Binding a helical face of a DUF1018 domain-containing protein

A surface that mixes oily and charged groups poses a double problem: a binder must cover the nonpolar part without stranding the charges away from water. The helical site on our target, a DUF1018 domain-containing protein from Sphingobacteriaceae, is such a surface, with methionine, leucine and valine alongside lysine, arginine and polar amides. Every structure and outcome here is a model's prediction rather than an experimental result.

Target sequence: MIHSTKKQNAMIGYLLNRLKVDSETKEELIYTYSDGRTTHISQLTGTEAAAVIQMLVNGAKLPETAASRMRRKILSLAHELGWKTTEKNAAGKYKVDIKRVNNWCKQYGYLHKPLDEYTADELPRLVTQFENMYRKHLNAM

Starting minibinder, 74 residues: SPMTRAERRVALALVAALGLVEASRRAPGDERESPDEIVAEVAEMVPFTPEERAFFERAHEDEALRDRLPRGLD

The predicted pose of the binder on its target:
């Protein structure tokens, strides 16, 4: 495994700061791009860091807080469903199982692609779809 | 007139490059890089179109052009 370079790490840090990404969103982003392995920039592979840089540079054009809020809503519901990692993170919390969320989005999500590939215009329908699945799980008790 | 998508991408990369230049100036002498080297490295990290890359490299060296780019998003 080849880890991200010091320059890639710094680049990501400066971009996140310029885009005013809060720490919780940053952790979710890194967790998503590492396929559930880490929330720390320095623990990304070089390939993952390059993908994050590409996404952050394109993010200057991406929709505002609404898209981030909708993605966080889906992750929050997944957490409530018990879609959590089996190991605690450094903060002592179980994180959402992002692999499972992405697999659901690919298999059942109406555009059949990972969560981070849904645009702001595409996210509202995905949120509704996930909420309906969540409610069915609650009612199946 | 409002910035194009390409101009916003270039401006964001310039902010990052300037941060890296400042960090390099604080590094031990054997780890220092020239601003031109850092600009080249940032241009390699960002998937620019050829037009964006040319603009990024020119804007870094052109003080008047750099001052016209917005430093914030939107």
């Amino acid at each position: 495994m080849i880890h991200s370079t010091k320059k890639q790490n710094a680049m990501i840090g400066y971009l996140l700061n310029r885009l005013k990404v809060d720490s919780e969103t940053k952790e979710e982003l890194i967790y998503t791009y590492s396929d559930g392995r880490t929330t720390h920039i320095s623990q990304l592979t070089g390939t993952e860091a390059a993908a994050v840089i590409q996404m952050l540079v394109n993010g200057a054009k991406l929709p505002e807080t609404a898209a981030s809020r909708m993605r966080r809503k889906i992750l929050s519901l997944a957490h409530e469903l018990g879609w959590k990692t089996t190991e605690k993170n450094a903060a002592g919390k179980y994180k959402v199982d992002i692999k499972r969320v992405n697999n659901w989005c690919k298999q059942y999500g109406y555009l059949h692609k990972p969560l981070d590939e849904y645009t702001a215009d595409e996210l509202p329908r995905l949120v509704t779809q996930f909420e309906n699945m969540y409610r069915k799980h609650l009612n199946a008790m | 007139s409002p910035m194009t998508r390409a101009e916003r991408r270039v401006a964001l990369a310039l902010v990052a490059a300037l941060g890296l230049v400042e960090a390099s100036r604080r590094a031990p002498g054997d780890e220092r890089e020239s601003p031109d080297e850092i600009v080249a490295e940032v241009a390699e990290m960002v998937p620019f179109t050829p037009e964006e890359r040319a603009f990024f490299e020119r804007a870094h060296e052109d003080e008047a052009l750099r001052d016209r780019l917005p430093r914030g998003l939107d």

Initially, the binder's first helix lays Leu12 against target Leu15, Arg18, Leu19 and Val57. Its second helix sets Met45 against target Lys7, Gln8 and Met11. All mutations are in the binder, and each variant is built from, and compared with, the best design so far.

The p.Met45Glu, p.Gly72Arg mutant is predicted to bind the target less avidly than the starting design. Gly72, in the fourth helix, only grazes target Arg18 beforehand, whereas Met45 is well engaged. The variant cannot be placed reliably, so its contacts are unknown. Putting a charge beside target Met11 is a plausible cost, but Arg72 may contribute.

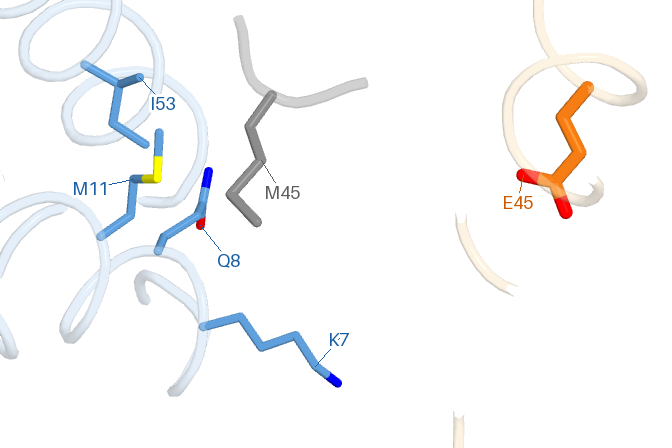
The p.Met45Glu change, overlaid on the earlier pose, with the old side chain gray, the new one orange, and target Lys7, Gln8, Met11 and Ile53 blue. Only one of the repeated predictions is pictured each time, with dashes for its possible hydrogen bonds; only those that persist from model to model count as bonds in the text.

Under p.Val46Ala, predicted affinity for the target goes down. Val46, in the second helix, rests on target Val57, and with alanine no dependable binding mode emerges. Removing two methyl groups probably costs packing that this design needs.

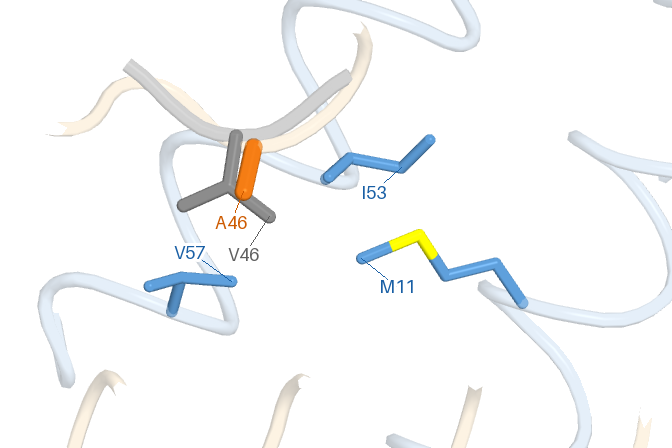
The p.Val46Ala change near target Met11, Ile53 and Val57.

Per the model, p.Glu41Asp with p.Pro47Gly probably enhances recognition of the target greatly. In the second helix, the shorter Asp41 preserves the packing and salt bridge with target Lys7. In the following loop, Gly47 gives up most of proline's contact with target Gln54, which now hydrogen bonds to the backbone of binder Met45. Binder Arg8 also gains hydrogen bonds to the backbone of target Leu56 and Val57. Glycine's flexibility may let the binder settle differently, though neither mutation is tested alone. Both carry forward.

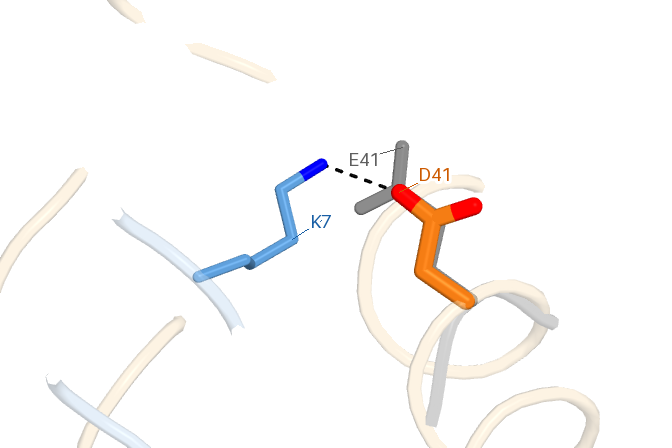
The p.Glu41Asp change beside target Lys7.

With p.Arg9Glu and p.Asp41Glu, predicted target binding is greatly diminished. Arg9, in the first helix, ordinarily lies against target Val57 and hydrogen bonds to target Asn58; this variant has no trustworthy placement. Since Glu41 merely restores the starting residue, suspicion falls on the charge reversal at position 9, although the reversion may also undo some of the previous gain.

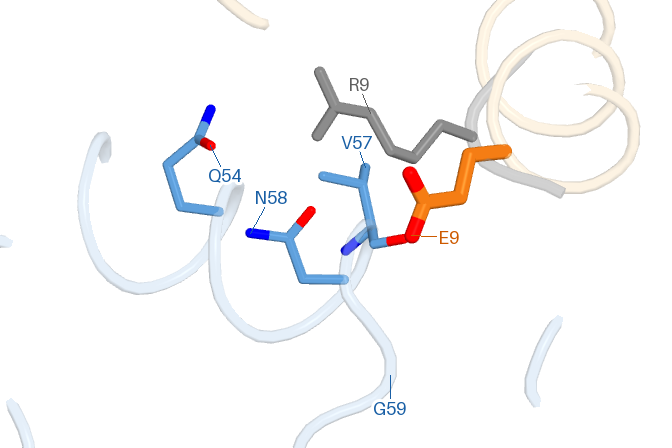
The p.Arg9Glu change, overlaid on the earlier pose, near target Gln54, Val57 and Asn58.

When p.Val42Tyr, p.Pro70Asp and p.Asp74Met are modeled, the complex is strongly destabilized. Second-helix Val42 hardly reaches target Met11, whereas Tyr42 packs against target Lys7 and Met11 and hydrogen bonds to their backbone. Near the binder's end, two previously unengaged positions meet target Arg18: Asp70 through a salt bridge and a backbone hydrogen bond, Met74 only faintly. However, binder Leu20 loses target Tyr14. Perhaps the bulky tyrosine displaces the binder; added contacts need not make a better interface.

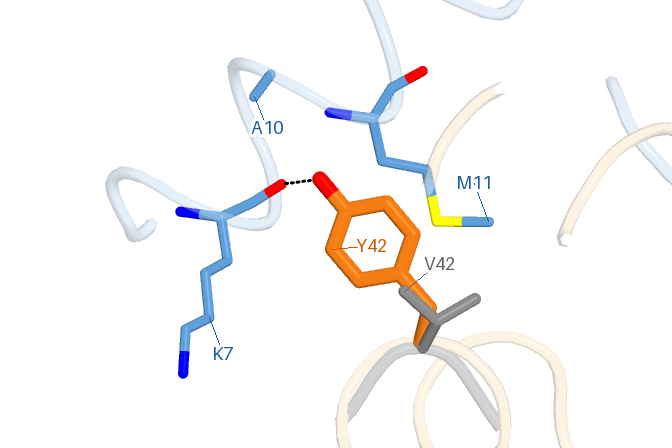
The p.Val42Tyr change near target Lys7, Ala10 and Met11.

The p.Arg8Trp and p.Val46Leu substitutions sharply reduce predicted affinity. In the first helix, Trp8 trades arginine's hydrogen bonds for packing against target Leu19. Leu46 still meets target Val57 but lacks the backbone hydrogen bond Val46 makes to target Gln54. Binder Arg5 loses its bond to target Asn58, and binder Asp41 its packing against target Lys7. New nonpolar contacts, including those to target Tyr14 and Met11, apparently cannot repay these losses.

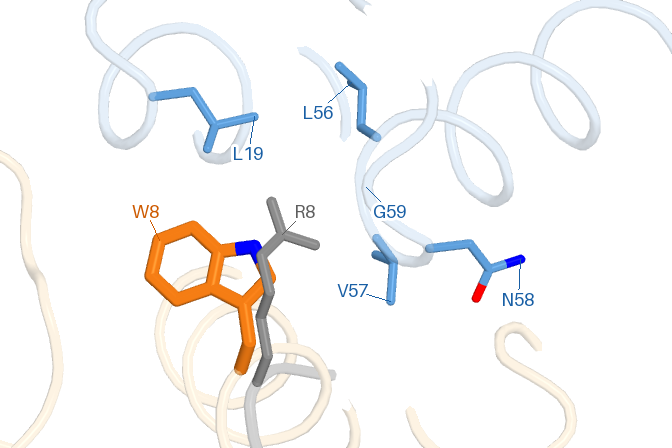
The p.Arg8Trp change near target Leu19, Leu56 and Val57.

The p.Arg8Trp, p.Ala13Gly, p.Met45Glu mutant is expected to bind far less avidly than the best design so far. Its pose is unresolved. It removes both the hydrogen-bonding Arg8 and the nonpolar Met45, and although Ala13 has no lasting target contact, glycine there could loosen the first helix. We cannot separate these costs.

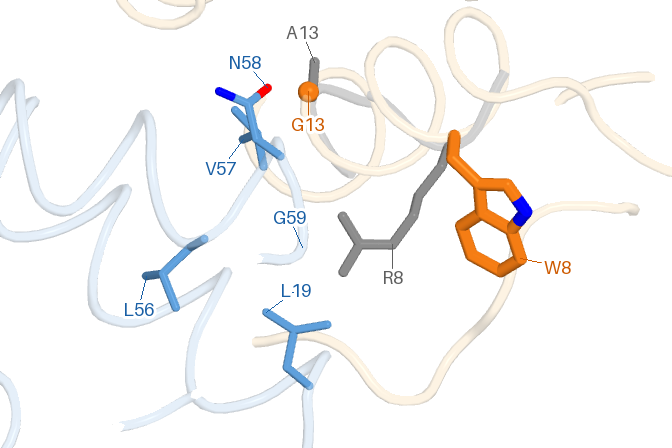
The p.Arg8Trp and p.Ala13Gly changes, overlaid on the earlier pose, with target Leu19, Leu56 and Val57.

Under p.Phe55Leu, computed affinity goes up. Neither side chain at this third-helix position makes steady contact with the target. Elsewhere, target Arg18 gains a hydrogen bond to the backbone of binder Pro70 and a salt bridge with binder Asp74, while binder Arg8 loses its bonds to the target backbone. The effect seems indirect, perhaps through repacking of the binder's helices. Leu55 is kept.

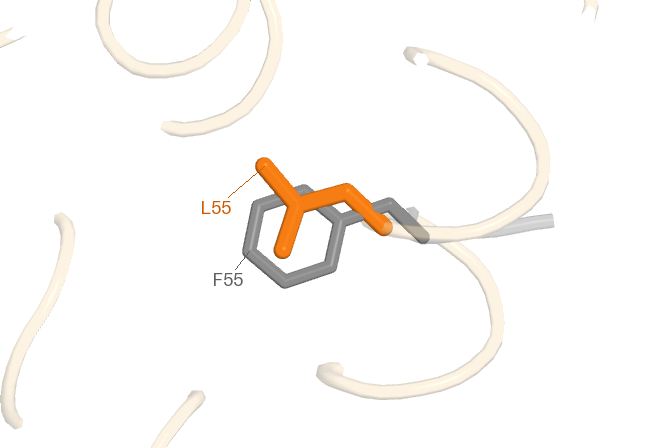
The p.Phe55Leu change, with no target residue near enough to draw.

Per the model, p.Gly19Trp with p.Asp74Tyr probably impairs recognition severely. First-helix Gly19 hydrogen bonds through its backbone to target Tyr14; tryptophan packs against that ring instead. Tyr74 forfeits the salt bridge and merely brushes target Arg18. Other first-helix contacts shift, with binder Leu12 leaving target Leu19. Crowding at position 19, the lost charge pair, or both could be responsible.

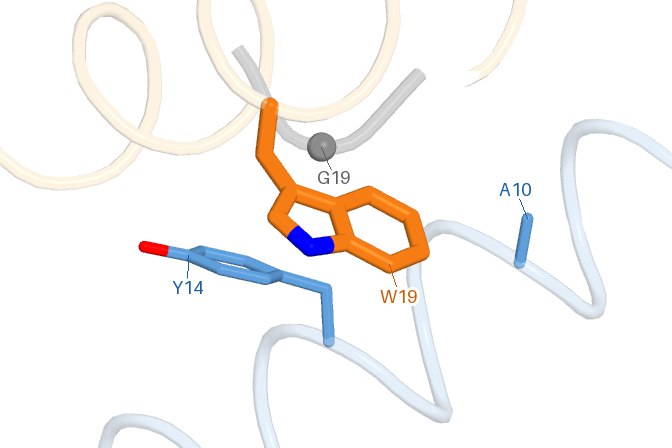
The p.Gly19Trp change near target Ala10 and Tyr14.

With p.Val46Ala, p.Phe48Leu and p.Pro70Ile, predicted target binding is enhanced. Ala46 loses contact with target Val57 but retains its backbone bond to target Gln54, Ile70 retains the backbone bond to target Arg18, and loop position 48 remains unengaged. Meanwhile binder Arg9 gains packing against target Val57, and binder Met45 against target Ile53. Recall that p.Val46Ala alone was unfavorable in the starting design: here its neighbors may compensate, so a mutation's value can depend on context. All three carry forward, with the credit unassigned.

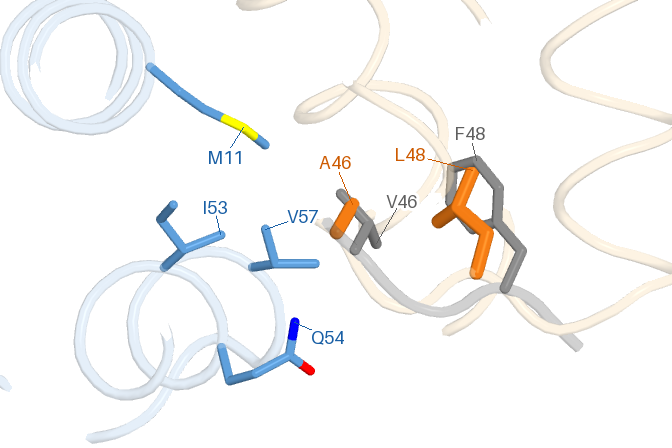
The p.Val46Ala and p.Phe48Leu changes with target Met11, Ile53, Gln54 and Val57.

When p.Arg9Asn, p.Gly19Ile and p.Leu73Tyr are modeled, the complex is greatly destabilized. All three original residues engage the target: Arg9 at its Val57 and Asn58, Gly19 at its Tyr14, and fourth-helix Leu73 at its Arg18. Without a credible new pose, shorter reach at position 9 and extra bulk at the others remain conjectures.

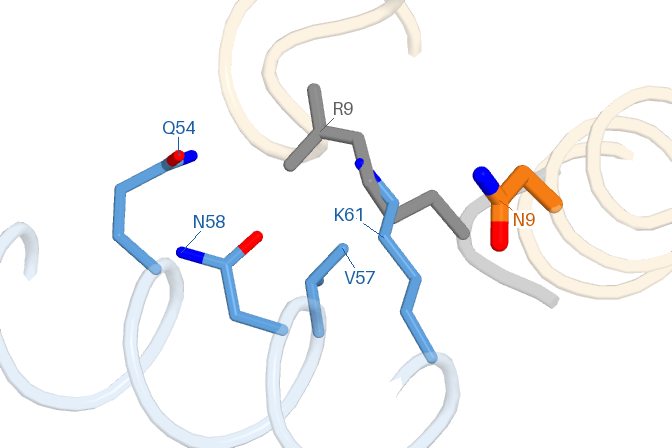
The p.Arg9Asn change near target Gln54, Val57 and Asn58.

The p.Leu12Ala and p.Ala46Arg substitutions greatly reduce predicted affinity. The first trims a side chain covering target Leu15, Leu19 and Val57. The second introduces a long, charged group where alanine bonds to target Gln54 through its backbone alone. Either could disturb the nonpolar patch, and the model settles on no clear arrangement.

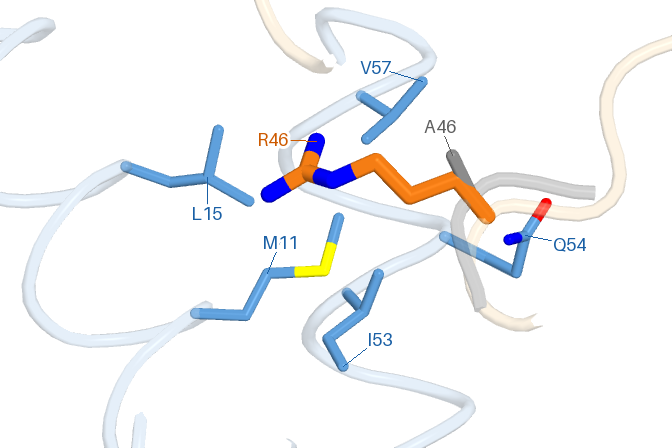
The p.Ala46Arg change, overlaid on the earlier pose, near target Met11, Leu15, Ile53 and Val57.

The p.Arg8Gln, p.Glu33Tyr, p.Met45Arg mutant is predicted to bind far less avidly than the best design so far. Arg8 by now only skims target Leu19, but loop residue Glu33 forms a salt bridge with target Lys7, which tyrosine cannot do, and Met45 packs broadly. The new contacts are uncertain, though the latter two mutations look costlier.

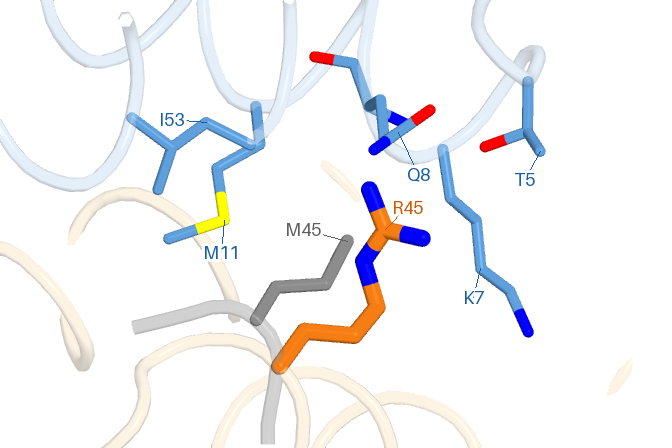
The p.Met45Arg change in the triple mutant, overlaid on the earlier pose, near target Lys7, Gln8, Met11 and Ile53.

Under p.Met45Arg alone, computed affinity goes down steeply, again without a reliable pose. This mutation is therefore sufficient for a large loss. Methionine fits among target Lys7, Gln8, Met11 and Ile53, whereas arginine would presumably bring a charge against nonpolar groups and near an already positive lysine.

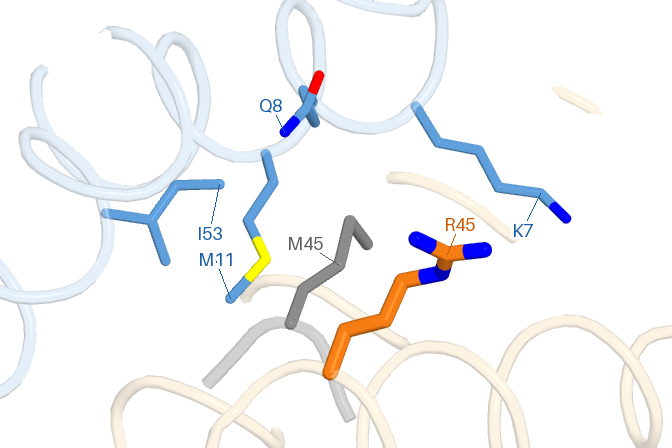
The lone p.Met45Arg change, overlaid on the earlier pose, near target Lys7, Gln8, Met11 and Ile53.

Per the model, p.Ile70Phe probably leaves recognition about intact. Phe70 keeps the hydrogen bond to target Arg18, although binder Met45 slips off target Ile53. That bond uses the binder's backbone, which may explain why proline, aspartate, isoleucine and phenylalanine can all make it. Ile70 stays.

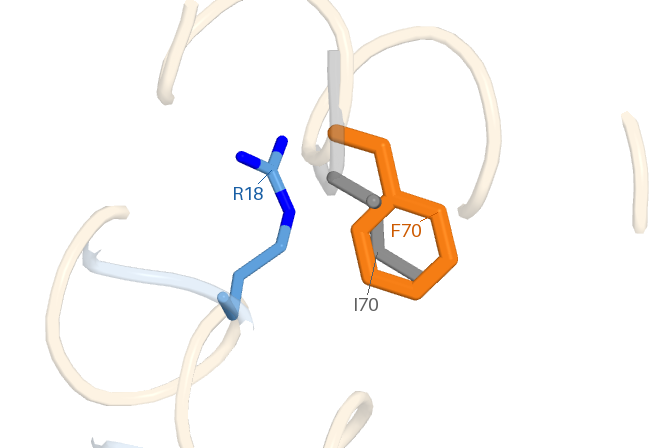
The p.Ile70Phe change beside target Arg18.

With p.Leu12Ala alone, predicted target binding is roughly preserved. Ala12 keeps target Val57 but releases target Leu15 and Leu19, and binder Met45 loses target Ile53. Binder Val15 picks up target Tyr14 and Leu15, possibly compensating. This points to p.Ala46Arg, alone or in combination, as the cause of the earlier pair's loss. Leu12 is retained.

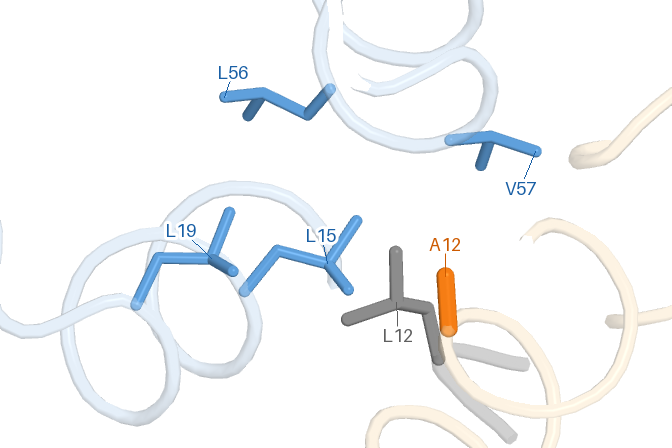
The p.Leu12Ala change near target Leu15, Leu19, Leu56 and Val57.

The best design overall carries p.Glu41Asp, p.Val46Ala, p.Pro47Gly, p.Phe48Leu, p.Phe55Leu and p.Pro70Ile. It is predicted to bind far better than the start, with a confidently modeled interface.

Final sequence: SPMTRAERRVALALVAALGLVEASRRAPGDERESPDEIVADVAEMAGLTPEERALFERAHEDEALRDRLIRGLD

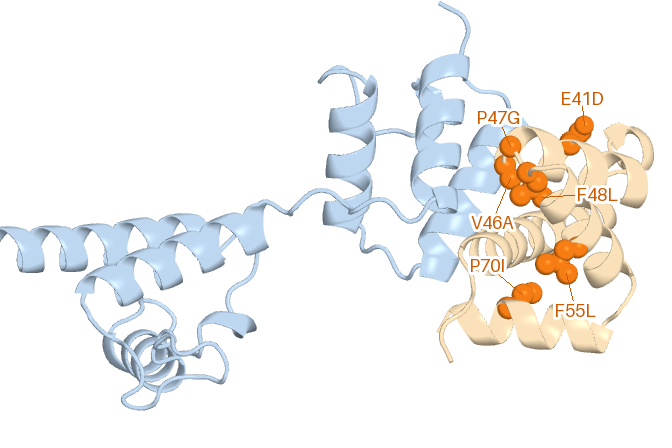
The final complex, with the target pale blue, the binder pale orange, and side chains that differ from the start as orange spheres.

The predictions favor a binder with a nonpolar center and polar partners around it. The clearest preference is for methionine over a charged residue at binder position 45, against target Met11 and Ile53. In the favored design, the binder's acidic Glu33 and Asp41 pair with target Lys7, and its Arg5 and Arg9 hydrogen bond to target Asn58. Binder Leu12, Val15, Ala16, Leu20 and Leu73 supply nonpolar packing, though position 12 tolerates alanine. The binder's backbone bonds to target Tyr14 from position 19, to target Gln54 from positions 45 and 46, and to target Arg18 from position 70.

On the weaker evidence of combined mutations, the predictions also favor glycine at binder position 47 and discourage replacing Arg9, adding bulk at 19 or 42, or putting leucine or arginine at 46, where alanine is acceptable only in a suitable background.